# Designing a nanobody against a Corynebacterium FMN reductase

This site asks a binder to satisfy acidic side chains and backbone polar groups while covering exposed tryptophan, leucine and isoleucine. It spans helices and loops of the LLM-partnered FMN reductase (CE1759 family) from Corynebacterium.

Target sequence: MRSLVIVTAGLSTPSTTRALADTLSTATSAHLHARGDEAQVTVIELRQLAAELALAMTDWLAPTPLLDAAKESLIAADGLIAVSPVFQGSYSGLFKMFFDTLDPHALDGLPTLIAATGGSHRHALVLDYALRPLLNYLHATVVPTGVYQAAEELAAAPEVANPALAARIDRASGELTDLMAARHMHSVL

Starting nanobody: QVQLQESGGGLVQPGGSLRLSCAASGFTLRVYRMNWVRQAPGEGREWVSSIITRRGDTYYADSVKGRFTIARDNVKNTLYLLMDSLKSDDTAVYYCARSNLGGDEFNEGLASWGQGTQVTVSS

Predicted complex (target, then binder):
């Protein structure tokens, strides 16, 4: 049994960012199952934490029980899928705020898949210029393949919209699963 | 309400030992970096020790390395500072503090919520 945590910063209902996160989670769970293992999936929707994230930064005496529970799941995780919409050419504000509340070593050695959703394929480099540097600073082991999904692809159903996207999802999920299978309890320093 | 309450200080002779406790309420200790800081009379606060999340690695100021041990008990939600080989320079009020943000500077995002506990080392 492996603990797989999904962090998603989508804002709408339904959320295209959450839909991509769910697709990646399903693909990763399928890869784990093929290895004779199982995933216990925990989804952290950051919009549900927005008030507590603001409190964590502005009122240091306020209790943040939902944020604390999310941190507990992440600390115990065997793998992470982190997905953000592109806002203003970068990850969302909620995405950054969540990671700002973590100790710099909280993700040491954690196998991590990064992904983003945006309006235009021109923003695909956000993975390498924004998301990857953030997760690397936190010492996560980010898999080589990141996943970007553009809005023109989202106009059709995500599963059938682009065979290249589907292959990339399978590749990234496989890379994450390989690291999760090889991982011992994290060690660092 | 988030609260931290320090206890366990006292008067000891040089070379003595003490164990400080910090009871936490309103949050779970293990998901935060936790710290001990101290303030001697007429001086600013000095960082003493930290314990980080996930693996529980510990860090110490050079002045206390090898003599002090930070520990936590997740069942009791309590932070400890085990102090051995105490010196007169260790005389201070000791505070526990939570790191609320992931900044590298220990003065940023630290808070003390209690009155501290006095440690006095004198012959």
């Amino acid at each position: 049994m492996r603990s797989l945590v999904i962090v998603t910063a989508g804002l709408s209902t339904p959320s295209t960012t959450r839909a991509l996160a769910d697709t990646l989670s399903t693909a990763t769970s399928a890869h784990l199952h093929a290895r004779g293992d199982e995933a216990q999936v925990t989804v952290i929707e950051l919009r549900q934490l927005a008030a507590e994230l603001a409190l964590a930064m502005t009122d240091w005496l306020a209790p943040t029980p939902l944020l604390d529970a999310a941190k507990e799941s992440l600390i115990a995780a065997d793998g992470l899928i982190a997905v953000s919409p592109v806002f203003q050419g970068s990850y969302s504000g909620l995405f950054k705020m969540f990671f700002d509340t973590l100790d710099p070593h909280a993700l040491d050695g954690l196998p991590t898949l990064i992904a983003a959703t945006g309006g235009s394929h021109r923003h695909a480099l956000v993975l390498d210029y924004a998301l990857r540097p953030l997760l690397n600073y936190l010492h996560a082991t980010v898999v080589p393949t990141g996943v970007y999904q553009a809005a023109e692809e989202l106009a059709a159903a995500p599963e059938v919209a682009n065979p290249a996207l589907a292959a990339r999802i399978d590749r990234a999920s496989g890379e994450l699963t390989d690291l999760m299978a090889a991982r011992h309890m994290h060690s660092v320093l | 309400q988030v609260q931290l309450q320090e206890s366990g200080g006292g008067l000891v002779q040089p070379g003595g030992s003490l164990r400080l406790s910090c009871a936490a309420s309103g949050f779970t200790l293990r998901v935060y970096r936790m710290n001990w800081v101290r303030q001697a009379p007429g001086e600013g606060r000095e960082w003493v020790s930290s314990i980080i999340t996930r693996r529980g690695d510990t860090y110490y100021a050079d002045s206390v390395k090898g003599r002090f041990t930070i520990a936590r008990d997740n069942v009791k939600n309590t932070l400890y500072l085990l102090m051995d080989s105490l010196k007169s320079d260790d005389t201070a009020v000791y505070y526990c503090a939570r790191s609320n943000l992931g900044g590298d500077e220990f003065n940023e995002g630290l808070a003390s919520w209690g009155q501290g506990t006095q440690v006095t080392v004198s012959s």

All structures and outcomes here are computed, and none is experimentally confirmed. Numbering is sequential along each chain and follows no antibody scheme. Each round edits the nanobody and is compared with the baseline, the best design so far.

## CDR1 and CDR2 against the target's aspartates

Round 1 makes Y32W in CDR1, where tyrosine hydrogen-bonds to target T64 and D68 and rests against D68. The edit is predicted to impair binding and is dropped. No reliable complex emerges, perhaps because tryptophan is bulkier and lacks the hydroxyl.

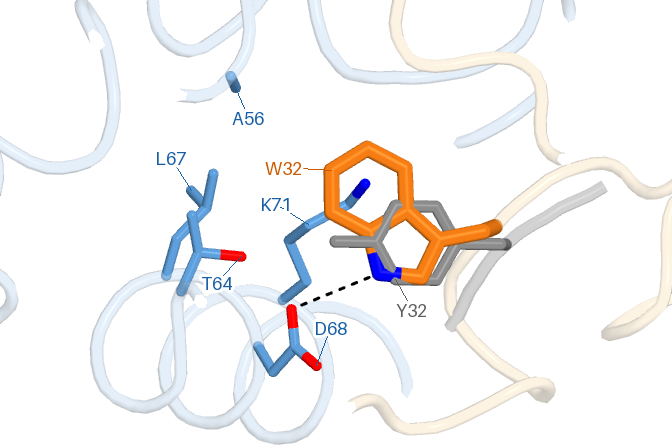
Y32W near target T64, D68 and K71, with the old side chain gray, the new one orange and target residues blue. Throughout, dashed lines are the polar contacts of just the one model drawn; the text goes by what most predictions agree on, which may be fewer bonds.

Round 2 tries R55L in CDR2, replacing an arginine that forms a salt bridge with target D108. Binding is predicted to improve, and this becomes the baseline. Leucine has no steady contact, but binder R54 gains packing against target L107 and a hydrogen bond to the D108 backbone, which may explain the benefit.

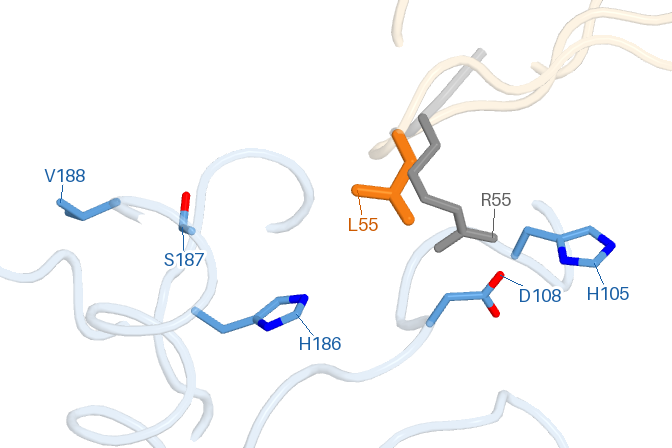
R55L near target H105 and D108.

Round 3 brings I52T to a CDR2 isoleucine lying against target H105. It is predicted to improve binding greatly and is carried forward. Threonine keeps that contact, binder L55 meets target D108, and binder L101 reaches target W60, although binder R33 loses its salt bridge to target D103. A smaller, polar residue may let the loop settle better on this polar surface.

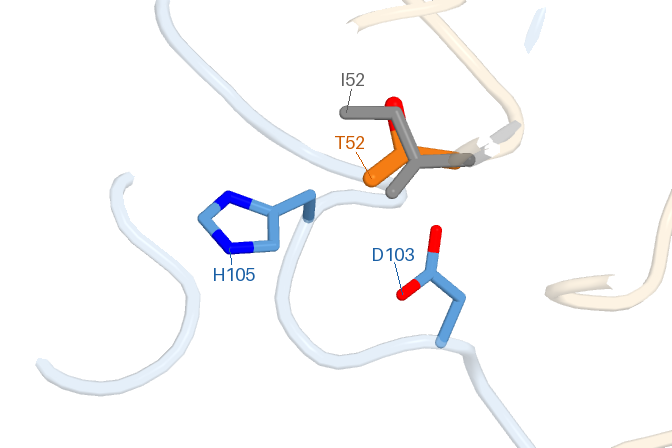
I52T beside target D103 and H105.

In round 4, G56A replaces a CDR2 glycine with no steady target contact. Predicted binding is about the same, so the baseline stays. Alanine also makes no lasting contact, suggesting room for a methyl group but little use for it.

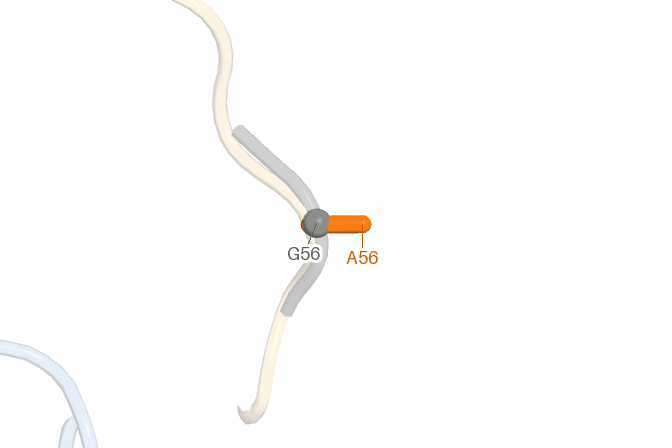
G56A, with no target residue close enough to draw.

Round 5 tests Y32R on the tyrosine that packs and hydrogen-bonds with target D68. The edit is predicted to impair binding severely and is discarded. The nanobody cannot be placed with confidence, suggesting that a complementary charge is no substitute for the phenol ring.

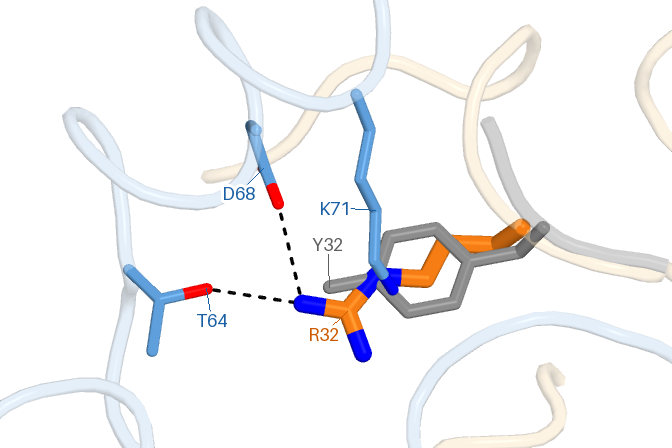
Y32R near target T64, D68 and K71.

Round 6 makes L55G, removing a side chain that rests on target D108. Predicted binding hardly changes, and leucine stays. Glycine loses the contact while others shift in both directions, so this packing seems dispensable.

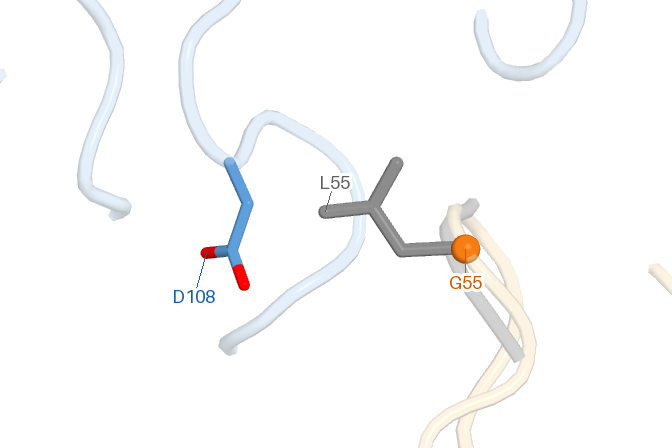
L55G beside target D108.

## The surface around target I75 and D68

Round 7 combines R30K, Y32K and T53K. Binder R30 touches target I75, binder Y32 engages target D68, and binder T53 sits against target I75 and D103, hydrogen-bonding to the latter. Together the edits are predicted to impair binding greatly, and none is kept. No dependable pose results. Long, charged lysines may fit poorly here, but no single edit can be blamed.

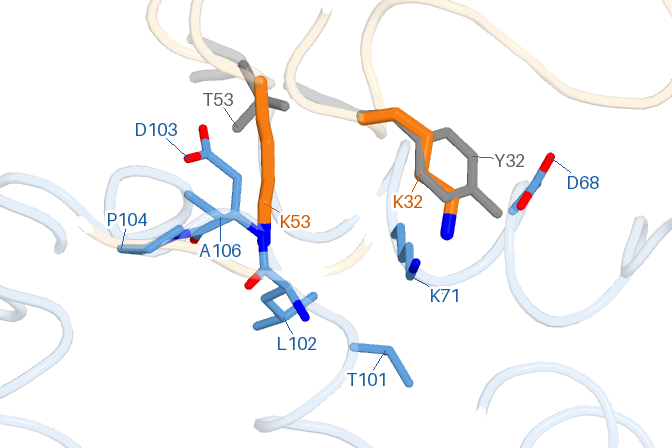
T53K and Y32K laid onto the earlier design's pose, near target D68, K71 and D103.

Round 8 tests R54M. This CDR2 arginine hydrogen-bonds to the backbone of target I75, A77 and D108 and lies against target I75, A106, L107 and L110. A large impairment of binding is predicted, so arginine stays. Methionine retains only the I75 packing, probably because its side chain cannot donate hydrogen bonds to backbone carbonyls.

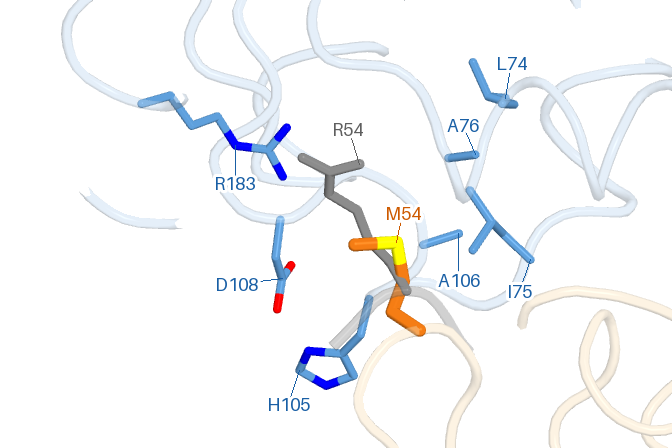
R54M among target I75, A106, D108 and R183.

Round 9 joins F27V, Y32L and G102T. Binder F27 grazes target D68, binder Y32 hydrogen-bonds to it, and G102 in CDR3 shares a backbone hydrogen bond with target D100. The set is predicted to impair binding severely and is dropped. V27 still grazes D68, but L32 and T102 have no steady contacts, and binder V2 loses its backbone bond to target L61. The combined loss of hydrogen bonds is a plausible cause.

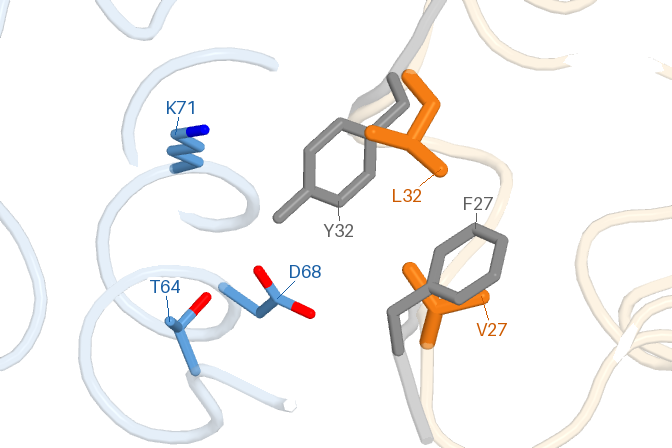
Y32L and F27V near target T64, D68 and K71.

Round 10 makes R54K at the arginine that bridges the backbones of target I75, A77 and D108. This is predicted to impair binding and is not kept. Lysine only brushes I75. With the methionine result, this suggests that the site needs the branched hydrogen-bond donors of guanidinium as well as its charge.

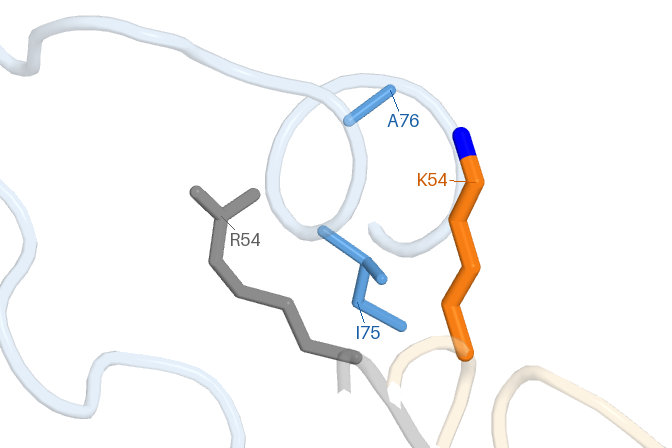
R54K near target I75 and A76, with the old binder laid onto the new pose.

## The CDR loops and the nanobody's N terminus

Round 11 combines L55R, G56A and S99D. Binder L55 rests on target D108, while G56 and the CDR3 residue S99 have no steady contacts. The combination is predicted to improve binding and becomes the baseline. The restored R55 packs against D108 and hydrogen-bonds to its backbone, and binder Q1 gains contacts with target L61 and P63. A56 and D99 still lack steady contacts, so any contribution is probably indirect, and the credit cannot be assigned to one edit.

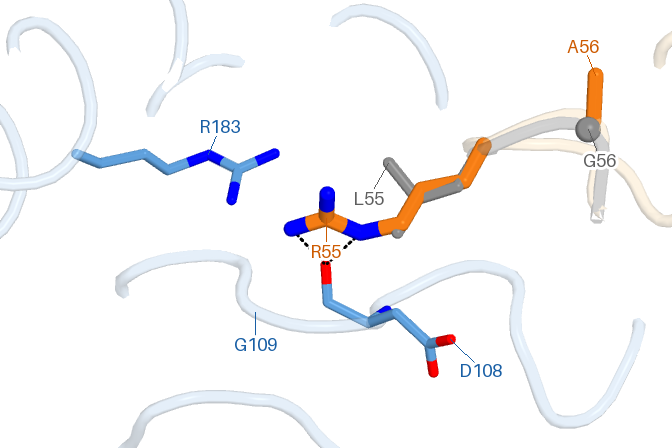
L55R and G56A with target D108, G109 and R183.

Round 12 applies G26Y, V31K and S112R. Binder V31 nestles against target D68, K71 and E72, while binder G26 and S112 skim target P63 and W60, respectively. These edits are predicted to impair binding greatly and are discarded. There is no trustworthy pose to interpret, though crowding by any of the larger side chains is possible.

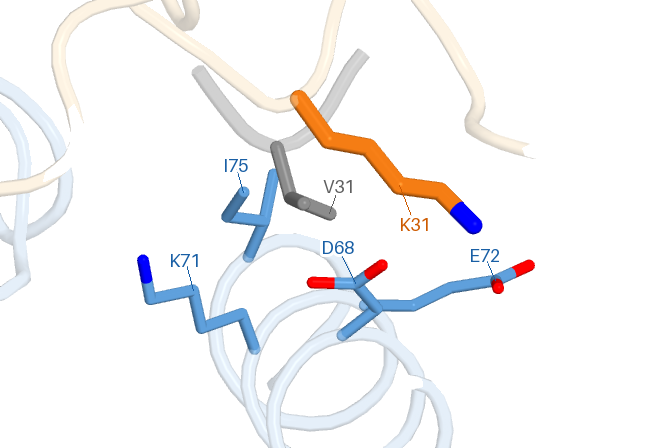
V31K among target D68, K71, E72 and I75.

In round 13, G102S alters the glycine whose backbone bonds to target D100. Binding is predicted to stay about level, and glycine is retained. Serine instead lies against target D103 and P104, which may offset the lost bond.

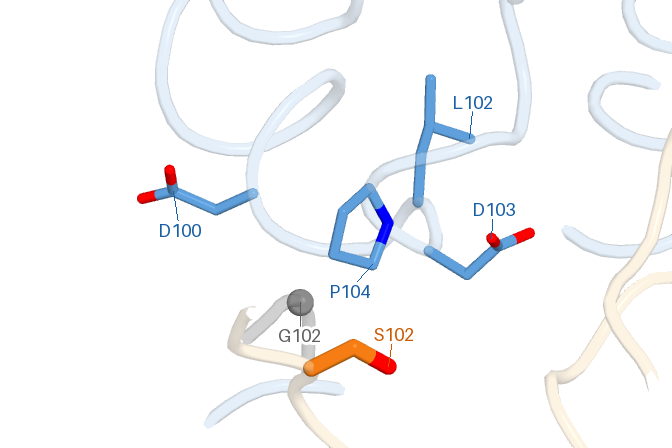
G102S near target D100, D103 and P104.

## The target's E72 helix and the edges of the site

Round 14 makes F27N in CDR1, where phenylalanine lightly touches target D68. The edit is predicted to impair binding and is dropped. Asparagine packs and hydrogen-bonds with target E72, but binder T28 loses its bond to D68 and binder Q1 loses its contacts. The phenyl ring may help hold CDR1 in shape.

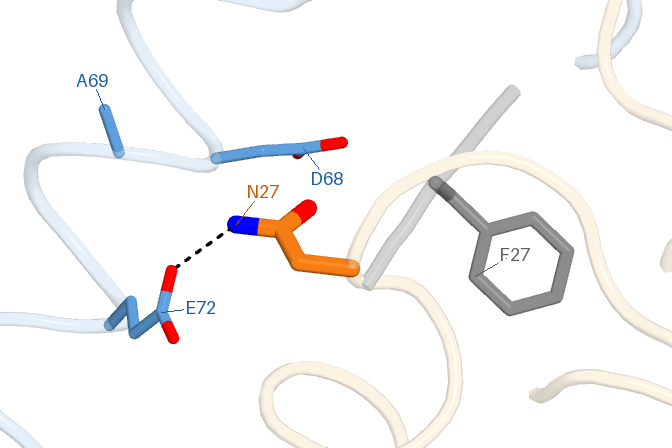
F27N near target D68, A69 and E72, with the old binder laid onto the new pose.

Round 15 tries R55V at the arginine that contacts target D108 and bonds to its backbone. Little change in binding is predicted, and the baseline stands. Valine scarcely reaches D108, suggesting that the bond adds little or is offset by arginine's repulsion from target R183.

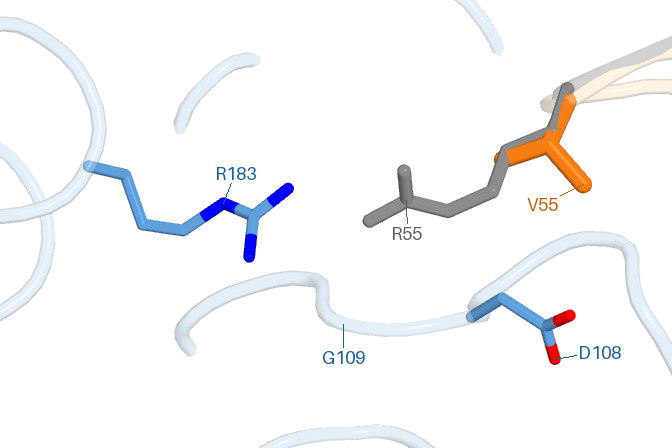
R55V near target D108, G109 and R183.

Round 16 tests V31I at the valine seated against target D68, K71 and E72. The added carbon is predicted to impair binding, so valine stays. Isoleucine keeps those contacts and adds target I75, but binder T28 loses its hold on D68 and binder R30 its packing on E72. The extra bulk may push neighboring residues off the helix.

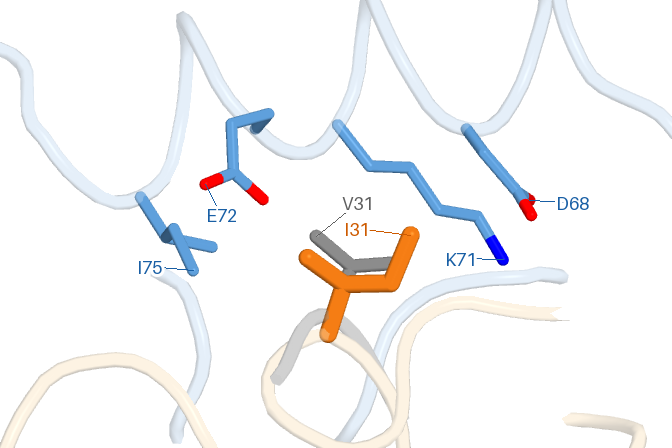
V31I among target D68, K71, E72 and I75.

Round 17 groups F27N, G103K and D104Y. Binder F27 and G103 graze target D68 and P104, respectively, and binder D104 hydrogen-bonds to target Y137. The group is predicted to impair binding and is not kept. N27 again engages target E72, K103 still grazes P104, and Y104 lies against target P104, Y137 and H139, hydrogen-bonding to the histidine. Since F27N alone is unfavorable, it could account for the result, leaving the other edits' value uncertain.

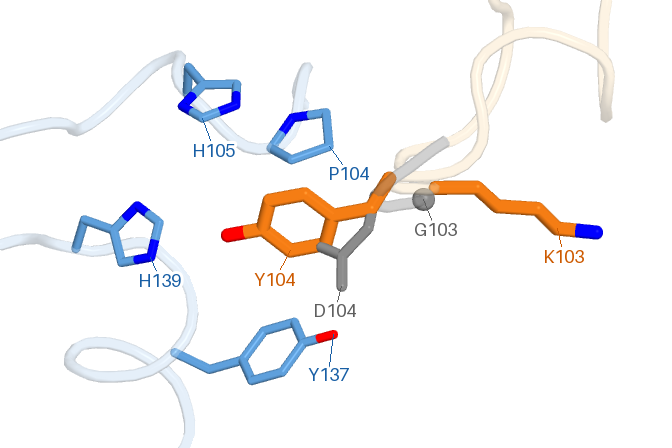
D104Y and G103K near target P104, Y137 and H139.

## The whole interface

The best design comes from round 11 and differs from the start by I52T, G56A and S99D. Its interface is confidently modelled, and its predicted binding is far better than the starting nanobody's.

Final sequence: QVQLQESGGGLVQPGGSLRLSCAASGFTLRVYRMNWVRQAPGEGREWVSSITTRRADTYYADSVKGRFTIARDNVKNTLYLLMDSLKSDDTAVYYCARDNLGGDEFNEGLASWGQGTQVTVSS

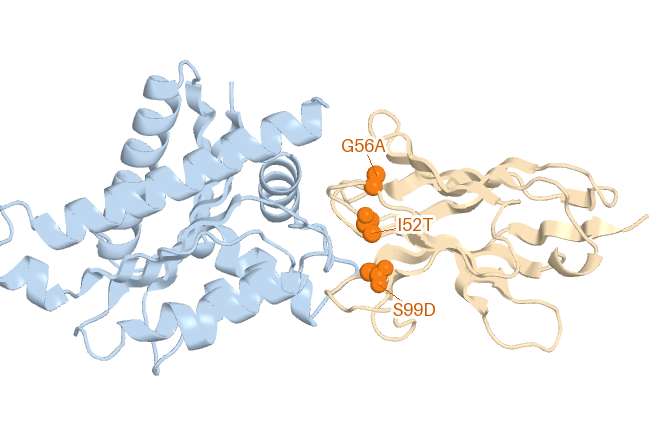
The final complex, with the target pale blue, the binder pale orange and side chains that differ from the start as orange spheres.

The predictions favor arginine at binder position 54 to bond with the target's backbone, tyrosine at 32 against target D68, and a small polar threonine at 52 beside target H105. In CDR1 they also prefer compact valine at 31 and phenylalanine at 27. The modelled interface extends through binder T53 on target D103, and through the N terminus and CDR3 around target W60 and L61. Binder position 55 tolerates varied side chains, 56 accepts alanine, and 102 accepts serine. The predictions argue against replacing Y32 or R54, enlarging V31, or gaining a local contact at the expense of CDR1's fit along the helix.